# Mutating a nanobody against a PTS EIIA domain

The target is a PTS EIIA type-4 domain-containing protein from Faecalibaculum rodentium. The site is a mostly helical surface bordered by loops, and the binder is a 122-residue nanobody. Every structure and binding effect described here is computed rather than measured.

Target sequence: MIRVVLTGHGTWASGAKAGLDMVAGERDCLQAVDFDGDTNSLTLRLKEVLDGTDPVFVFCDLAGGTPFQVAALTCRGRDNAWILAGASQPMLLEILPMLESGQDPADLMQTAMRAGHDGIRLLSLTGQK

Starting nanobody sequence: QVQLQESGGGLVQPGGSLRLSCSASGSITSDFILGWYRQALGKQRELVANIFSGGSTIYIDSVKGRFTISRDNAKNMVYLQMNSLKPEDTAVYFCNALDLSVFIGGRSKDYWGQGTQVTVSS

Backbone model:
């Protein structure tokens, strides 16, 4: 079973999980790890959550941020972990129903990236002439 | 490509201090996690300390308060200040750079130095 871990600054990860749970229901494979500024605590928690042999997707709020770096360090040398920064709800909503589809995890992450891009919309409310 | 070269190891009495230096031949950017690892005779290599791009650090419990990792990206240098050395700190110390700018299939690119011997003995 592919596991999905959200991690980010402040309550970004727990807030994202709460929103996903509201829209799509709770999933045992989805965990959130918040970063409150204590890097040692984050490192211990991510090591615990990411431990195991199952494939894992890590979604982070910000590329280069501490949660992203700790996730990369924790997953070093592991060929079944994928880390994506700049995560958004459309990415997760797209792939969470697909985790047991048998698709290649790398393809699922490309699908997540496309869903993220497609989910960025700008509505212009300028008047009609 | 990054090549790492450690220096500053040696023989020191218990309670003494050493400062290890690691120079890089390529650019160390903010996308690297830098670290020091050590390997005692007959044991597996273990983490000593990491320093992240934002300057935050982690240490294993046995060295907290005694060792300090630092980096100078402008000089392509990583340092480990080792104070209050104990016989248990005797090991080969390796500099490590983990490149976060290159991921393929969830993998990052590691660079390791050749190591420098630290011996703490009376």
């Amino acid at each position: 079973m592919i596991r999905v871990v959200l991690t980010g600054h402040g309550t970004w990860a727990s807030g994202a999980k709460a929103g996903l749970d509201m829209v799509a229901g709770e999933r045992d494979c989805l965990q959130a790890v918040d970063f409150d500024g204590d890097t040692n605590s984050l490192t211990l928690r991510l090591k615990e959550v990411l431990d195991g042999t199952d494939p894992v997707f890590v979604f982070c709020d910000l590329a280069g941020g501490t949660p992203f770096q700790v996730a990369a360090l924790t997953c070093r040398g592991r060929d079944n972990a994928w880390i994506l920064a700049g995560a958004s709800q459309p990415m997760l909503l797209e792939i969470l129903p697909m985790l047991e589809s048998g698709q290649d995890p790398a393809d699922l992450m490309q699908t997540a990236m496309r869903a993220g891009h497609d989910g960025i919309r700008l509505l212009s409310l300028t008047g009609q002439k | 490509q990054v090549q790492l070269q450690e220096s500053g190891g040696g023989l020191v009495q218990p309670g003494g201090s050493l400062r290890l230096s690691c120079s890089a031949s390529g650019s160390i950017t903010s996308d690297f996690i830098l670290g020091w690892y050590r390997q005692a005779l007959g044991k597996q290599r273990e983490l000593v300390a990491n320093i992240f791009s934002g300057g935050s650090t982690i240490y294993i419990d046995s060295v907290k308060g005694r060792f300090t990792i630092s980096r100078d990206n402008a000089k392509n240098m990583v340092y480990l200040q080792m104070n209050s050395l104990k016989p248990e700190d005797t090991a080969v110390y390796f500099c490590n750079a983990l490149d976060l700018s290159v991921f393929i299939g969830g993998r990052s690119k590691d660079y390791w130095g050749q190591g420098t011997q630290v011996t703490v003995s009376s």

Numbering runs sequentially along each chain and follows no antibody scheme. Target residues are always labelled as such, and all others belong to the nanobody.

In the starting model, CDR1 and CDR2 meet target Q69, with CDR2 also covering target T39, N40, V70 and L73. CDR3 extends from target F68 to D79 and joins framework residue Y37 around target R76. Each mutant is made from and compared with the reference, the best design so far, which at first is the starting nanobody.

## 1. L98F

Here L98F raises predicted binding. L98, in CDR3, rests against target L73 and R76. Phenylalanine keeps those contacts and also reaches target A72. Its broad ring probably covers this nonpolar stretch of helix more fully, and a flat aromatic face is a good neighbor for arginine. The mutant becomes the reference.

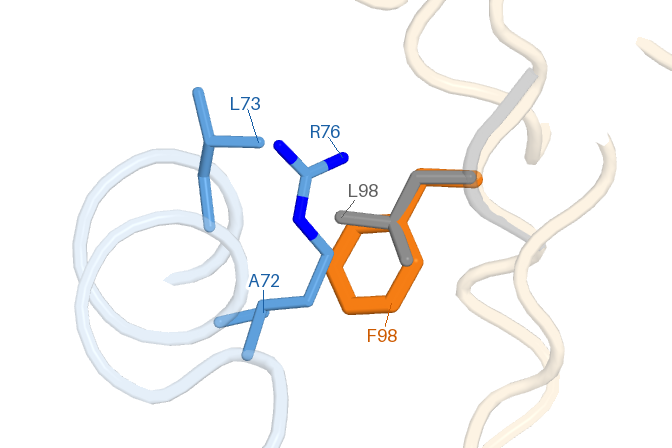
L98F beside target A72, L73 and R76, with the old side chain gray, the new one orange and target residues blue. Dashes in these pictures mark polar contacts in a single prediction; the text counts only contacts that most of the models share.

## 2. D31I+S56D

The mutant D31I+S56D is predicted to be affinity-enhancing. In CDR1, D31 has no lasting contact with the target, whereas I31 lies against target Q69. In CDR2, S56 only grazes target T39 and T66, whereas D56 hydrogen-bonds to both. A carboxylate suits these threonine hydroxyls, although either mutation could account for the gain. Both are carried forward.

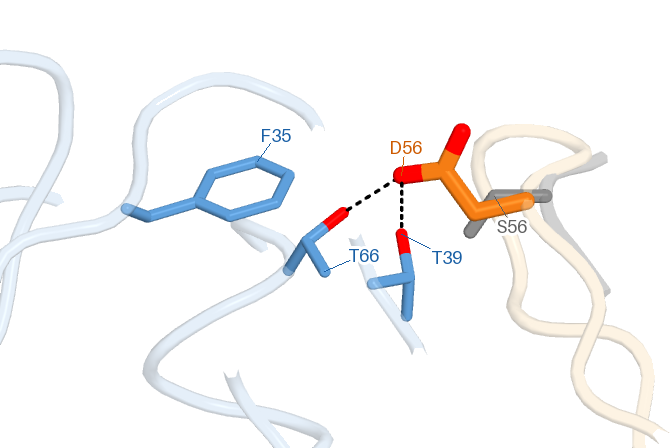
S56D with target F35, T39 and T66.

## 3. L100K

When L100K is tried, modelled binding drops sharply. L100, in CDR3, touches target Q69 and A72, and lysine keeps only the former. I31 also leaves target Q69, and new contacts from N50 to target L73 and F103 to target F68 do not compensate. The likely cost is placing a charge against a nonpolar patch. The reference is unchanged.

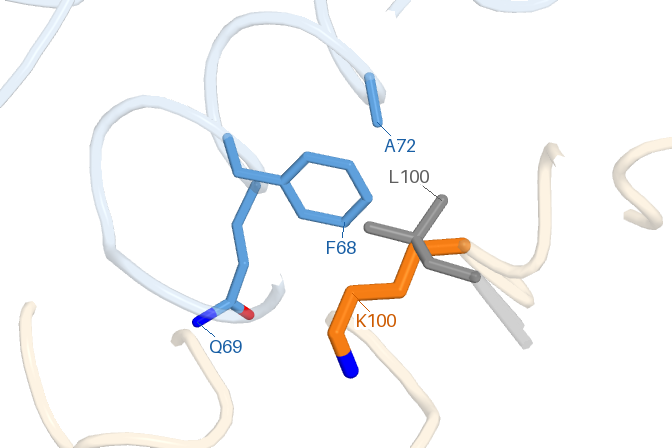
L100K with target F68, Q69 and A72.

## 4. T29S+F52L

With T29S+F52L, predicted binding holds about steady. Position 29, in CDR1, makes no persistent contact with either side chain. F52, in CDR2, spans target T39, Q69, V70 and L73, while the smaller leucine meets target T66 and Q69. I33 and N50 now reach target L73, perhaps covering for the missing ring, while I31 loses target Q69 and I58 loses target N40. Neither mutation is kept.

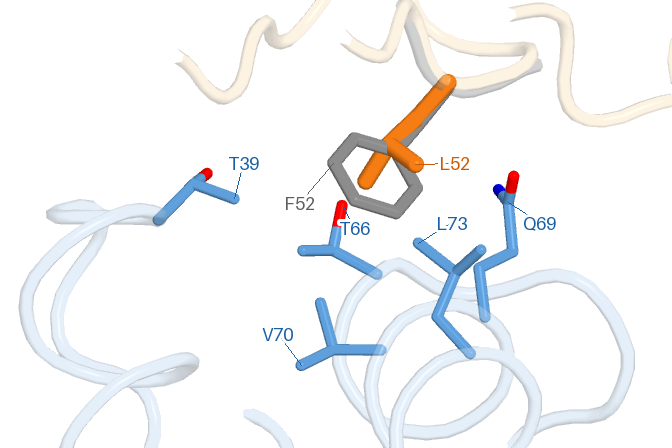
F52L with target T39, T66, Q69, V70 and L73.

## 5. F52L

In the single mutant F52L, computed binding is essentially preserved. Leucine again settles against target T66 and Q69, I33 again picks up target L73, and I58 again loses target N40. An aromatic ring therefore seems dispensable at position 52, and T29S appears to matter little in the preceding mutant. With no advantage from leucine, the reference keeps F52.

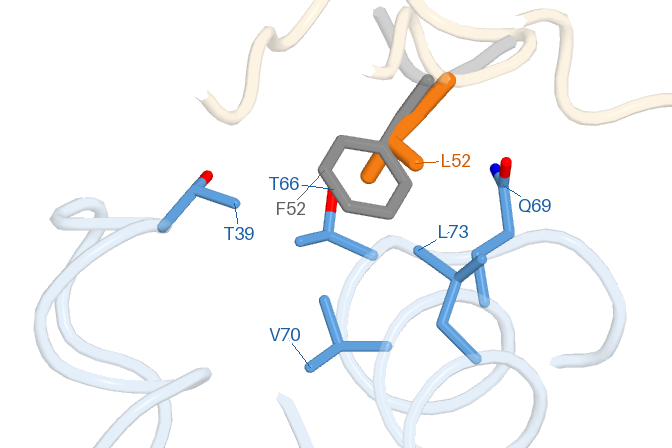
F52L alone, with target T39, T66, Q69, V70 and L73.

## 6. I33L+T57V

Here I33L+T57V greatly lowers predicted binding. Position 33, in CDR1, switches from target Q69 to target L73. Position 57, in CDR2, stays at the fringe of target T39 and N40. Contacts vanish in all three loops: I31 with target Q69, F52 with target L73, and L100 with target A72.

Leucine's different branching may displace its neighbors, or losing the threonine hydroxyl may unsettle CDR2. The pair does not distinguish these explanations, and it is discarded.

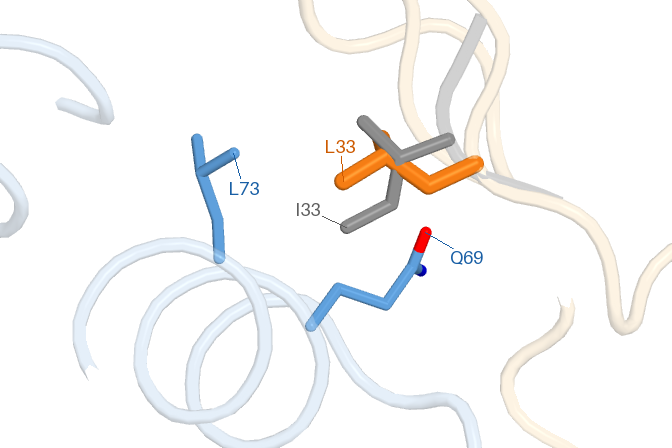
I33L with target Q69 and L73.

## 7. F52M+I58Y

The mutant F52M+I58Y is predicted to be affinity-reducing. Methionine retains target Q69 and L73 but gives up target T39 and V70. Also in CDR2, Y58 keeps target N40 and exchanges target T39 for T43. I33 gains target L73, while I31 loses target Q69. Both mutated side chains thus leave target T39, which may contribute to the decline. The reference stands.

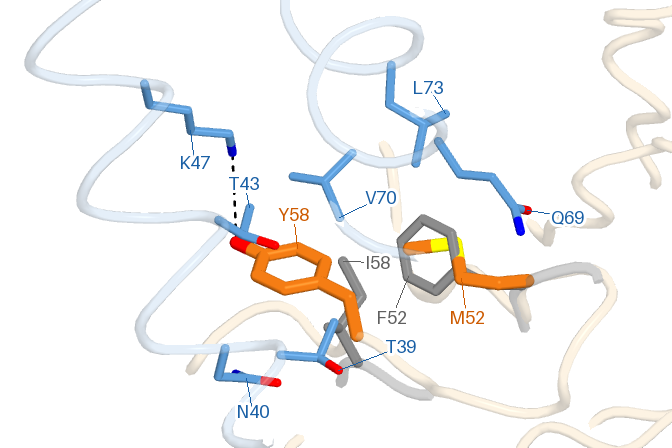
F52M+I58Y with target T39, N40, T43, K47, Q69, V70 and L73.

## 8. N96R

When N96R is tried, modelled binding falls steeply. N96, at the base of CDR3, hydrogen-bonds to target R76. Arginine replaces that bond with a close approach between positive charges, so repulsion and crowding are the likely causes. The hydrogen bonds from Y37 to target R76 and from D56 to target T39 also disappear, although F103 gains target F68. The reference keeps N96.

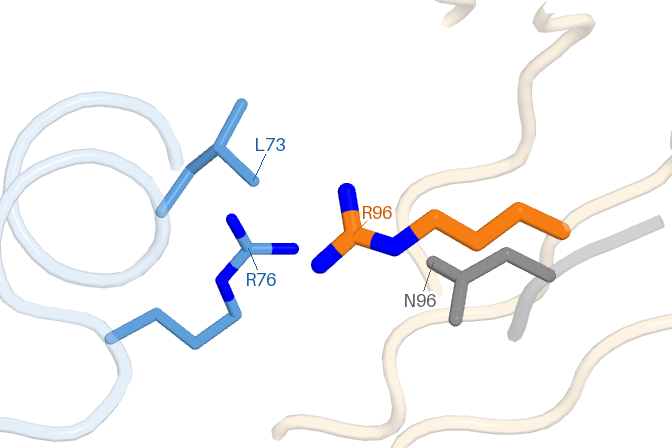
N96R with target L73 and R76.

## 9. I104G+S108P

With I104G+S108P, predicted binding improves. Neither CDR3 position holds a stable contact with the target before or after mutation. Their neighbors change instead: F103 settles against target F68, and R107 hydrogen-bonds to the backbone of target R78.

Glycine permits unusual backbone angles and proline restricts them, so together they may favor a loop shape that fits the site. Their separate contributions are unknown, and both enter the reference.

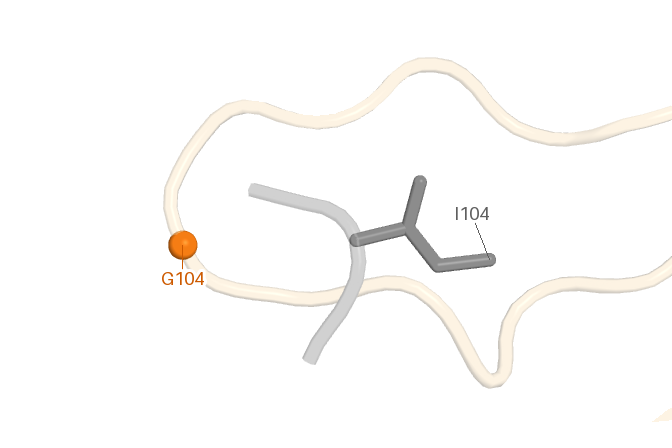
I104G, with the old binder laid onto the new pose and no target residue close enough to draw.

## 10. S30N

In mutant S30N, computed binding is diminished. Neither serine nor asparagine at this CDR1 position engages the target directly. However, I31 leaves target G64 and Q69, while F32 moves onto target G64, F68 and Q69. The backbone hydrogen bond between Y59 and target N40 is also lost. This suggests that the loop adopts a less favorable arrangement. S30 stays.

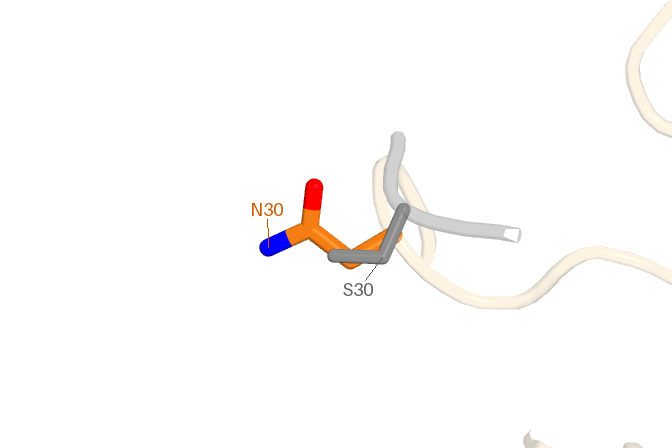
S30N, with no target residue close enough to draw.

## 11. S30N+F32N

Here S30N+F32N lowers predicted binding. N30 again stays clear of the target, while N32 sits against target Q69, which F32 only skims. I31 loses target G64 and Q69, as it does with S30N alone, and F103 loses target F68. A smaller, polar residue at position 32 apparently does not undo the disturbance to CDR1. The reference is retained.

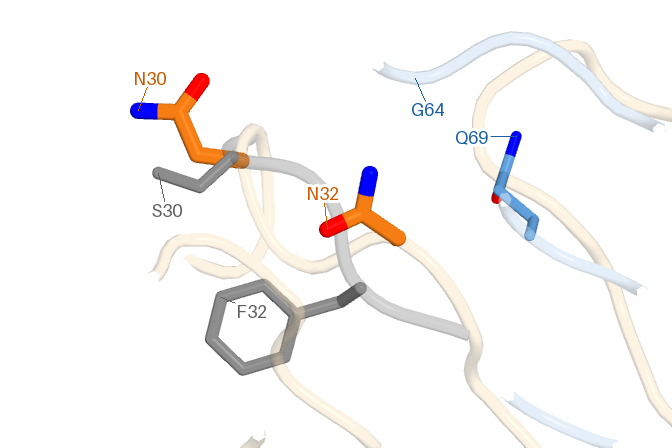
S30N+F32N with target G64 and Q69.

## 12. S53H+L100F

The mutant S53H+L100F is predicted to be affinity-reducing. S53, in CDR2, holds target Q69 through both backbone and side-chain hydrogen bonds, and histidine keeps only the backbone bond. F100 retains target F68 and Q69 but loses target A72, and I31 leaves target G64 and Q69. The missing hydroxyl, the added bulk or both may be responsible. Neither mutation is carried forward.

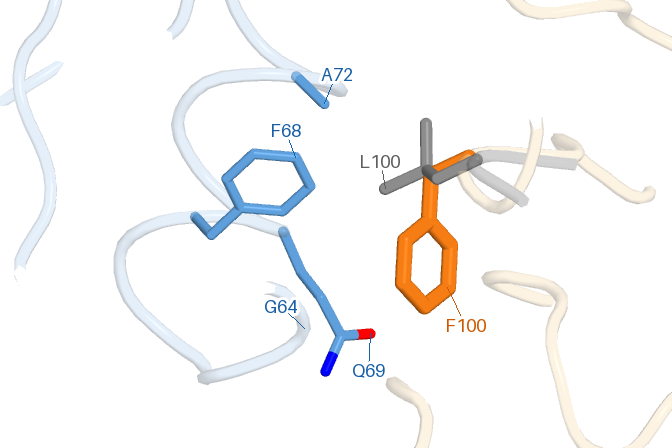
L100F with target G64, F68, Q69 and A72.

## 13. G54H

When G54H is tried, modelled binding drops. G54, in CDR2, lies just within reach of target Q69. Histidine brushes target G64, G65, T66 and Q69 without engaging any firmly. Meanwhile I31 loses target Q69, and the hydrogen bonds from D56 to target T66 and Y59 to target N40 disappear. Glycine's small size or backbone freedom probably helps seat the loop, and the reference keeps it.

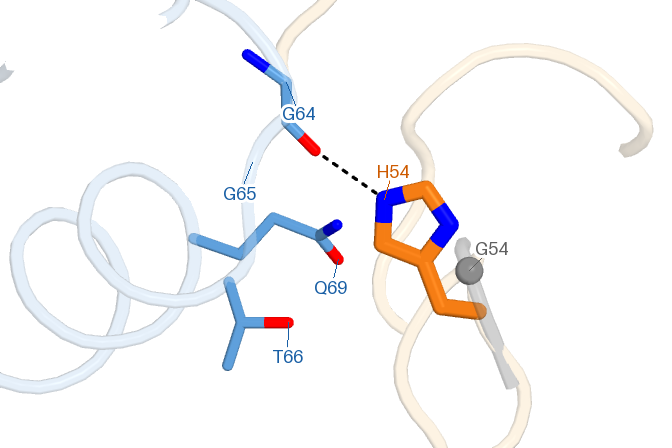
G54H with target G64, G65, T66 and Q69.

## 14. N50A+F52W

With N50A+F52W, predicted binding weakens greatly. In CDR2, alanine removes the glancing contact of N50 with target L73. Tryptophan keeps target T39, Q69 and V70 but trades target L73 for T66. S53 loses its hydrogen bonds to target Q69, and D56 no longer nestles against target T39. The larger ring may push CDR2 out of place, though N50A could also contribute. The reference is unchanged.

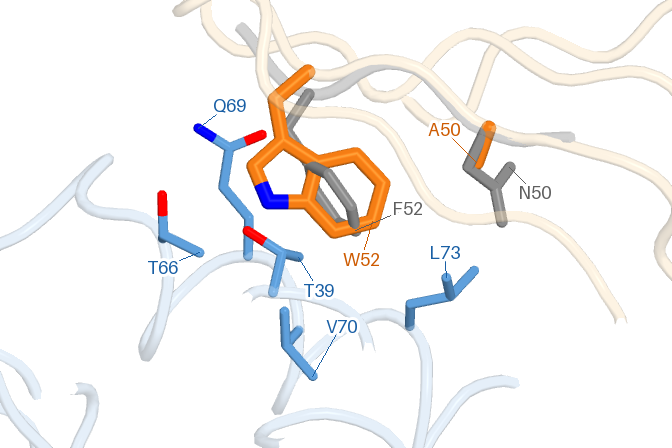
N50A+F52W with target T39, T66, Q69, V70 and L73.

## 15. F52W+F98Y

In mutant F52W+F98Y, computed binding is much diminished. This time W52 keeps target Q69, V70 and L73 but loses target T39, and Y59 loses its backbone bond to target N40. Y98 retains target L73 and R76 and adds a hydrogen bond to the backbone of target A72.

These modest contact changes do not readily explain so large a fall. Tryptophan's bulk and the cost of burying a hydroxyl are both possibilities, but neither is isolated. The pair is discarded.

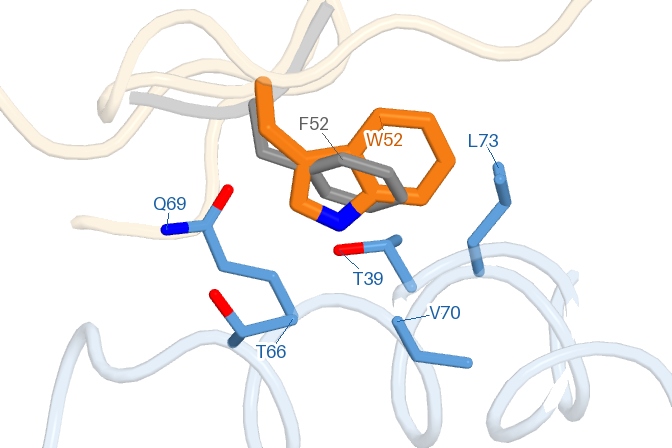
F52W with target T39, T66, Q69, V70 and L73.

## 16. F98H

Here F98H lowers predicted binding. Histidine stays against target R76 but loses target L73. I31 also leaves target G64 and Q69, and D56 loses its hydrogen bond to target T39. Taken with L98F, this suggests that position 98 benefits from a broad nonpolar surface, which the smaller, polar imidazole lacks. F98 remains in the reference.

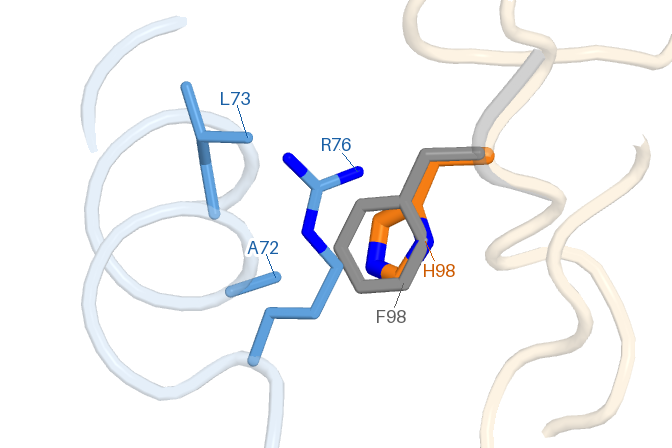
F98H with target A72, L73 and R76.

## 17. S53M+N96V

When S53M+N96V is tried, modelled binding drops sharply. M53 reaches target G64 and keeps the backbone bond to target Q69, but loses the side-chain bond. V96 cannot replace the hydrogen bond from N96 to target R76, and Y37 loses its bond to the same residue. I31 leaves target G64 and Q69, while R107 gains a bond to the backbone of target R76. Depriving polar target groups of their partners probably explains the loss, though each mutation's share is unknown. Neither is kept.

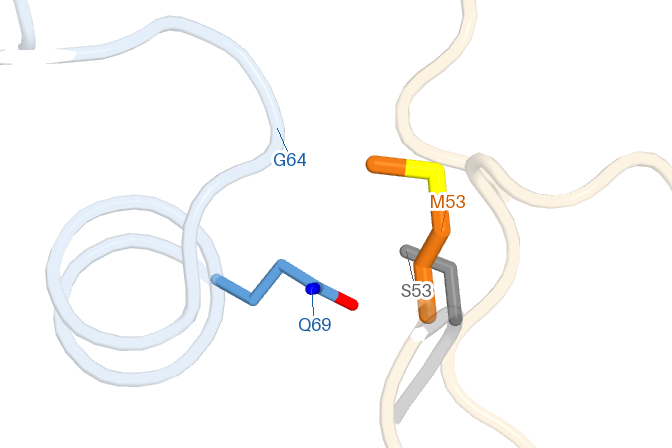
S53M with target G64 and Q69.

## The final design

The best design is mutant 9, which carries D31I+S56D+L98F+I104G+S108P. Its predicted binding is far better than that of the starting nanobody, and its interface is modelled with confidence.

Final nanobody sequence: QVQLQESGGGLVQPGGSLRLSCSASGSITSIFILGWYRQALGKQRELVANIFSGGDTIYIDSVKGRFTISRDNAKNMVYLQMNSLKPEDTAVYFCNAFDLSVFGGGRPKDYWGQGTQVTVSS

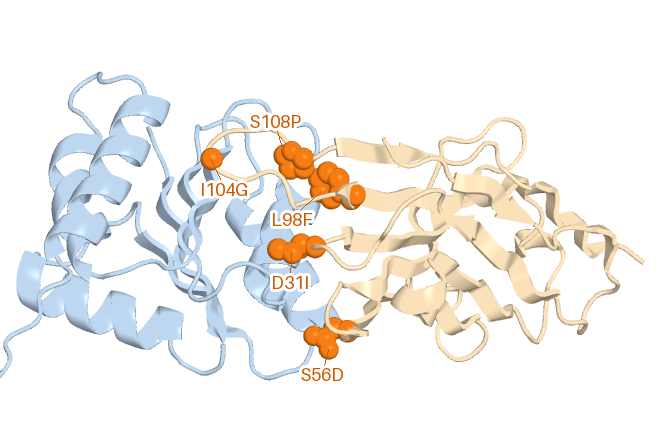
The whole final complex, with the target pale blue, the binder pale orange and side chains that differ from the start as orange spheres.

## What this target wants from a binder

The predictions favor nonpolar cover over the target helix from F68 to L73. Phenylalanine is the preferred residue among those tried at 98, leucine suits 100, and either phenylalanine or leucine serves at 52. I31, I33 and F103 extend this surface, and the pair G104 and P108 appears to help position CDR3.

They also favor compact polar partners around that surface: S53 for target Q69, D56 for target T39 and T66, and N96 for target R76, which Y37 and the D110 salt bridge also hold.

They disfavor positive charge at 96 or 100, histidine at 54 or 98, and asparagine at 30. Tryptophan at 52, bulky residues at 53, valine at 96, I33L+T57V and F52M+I58Y also accompany weaker predicted binding, although that evidence comes only from paired mutations.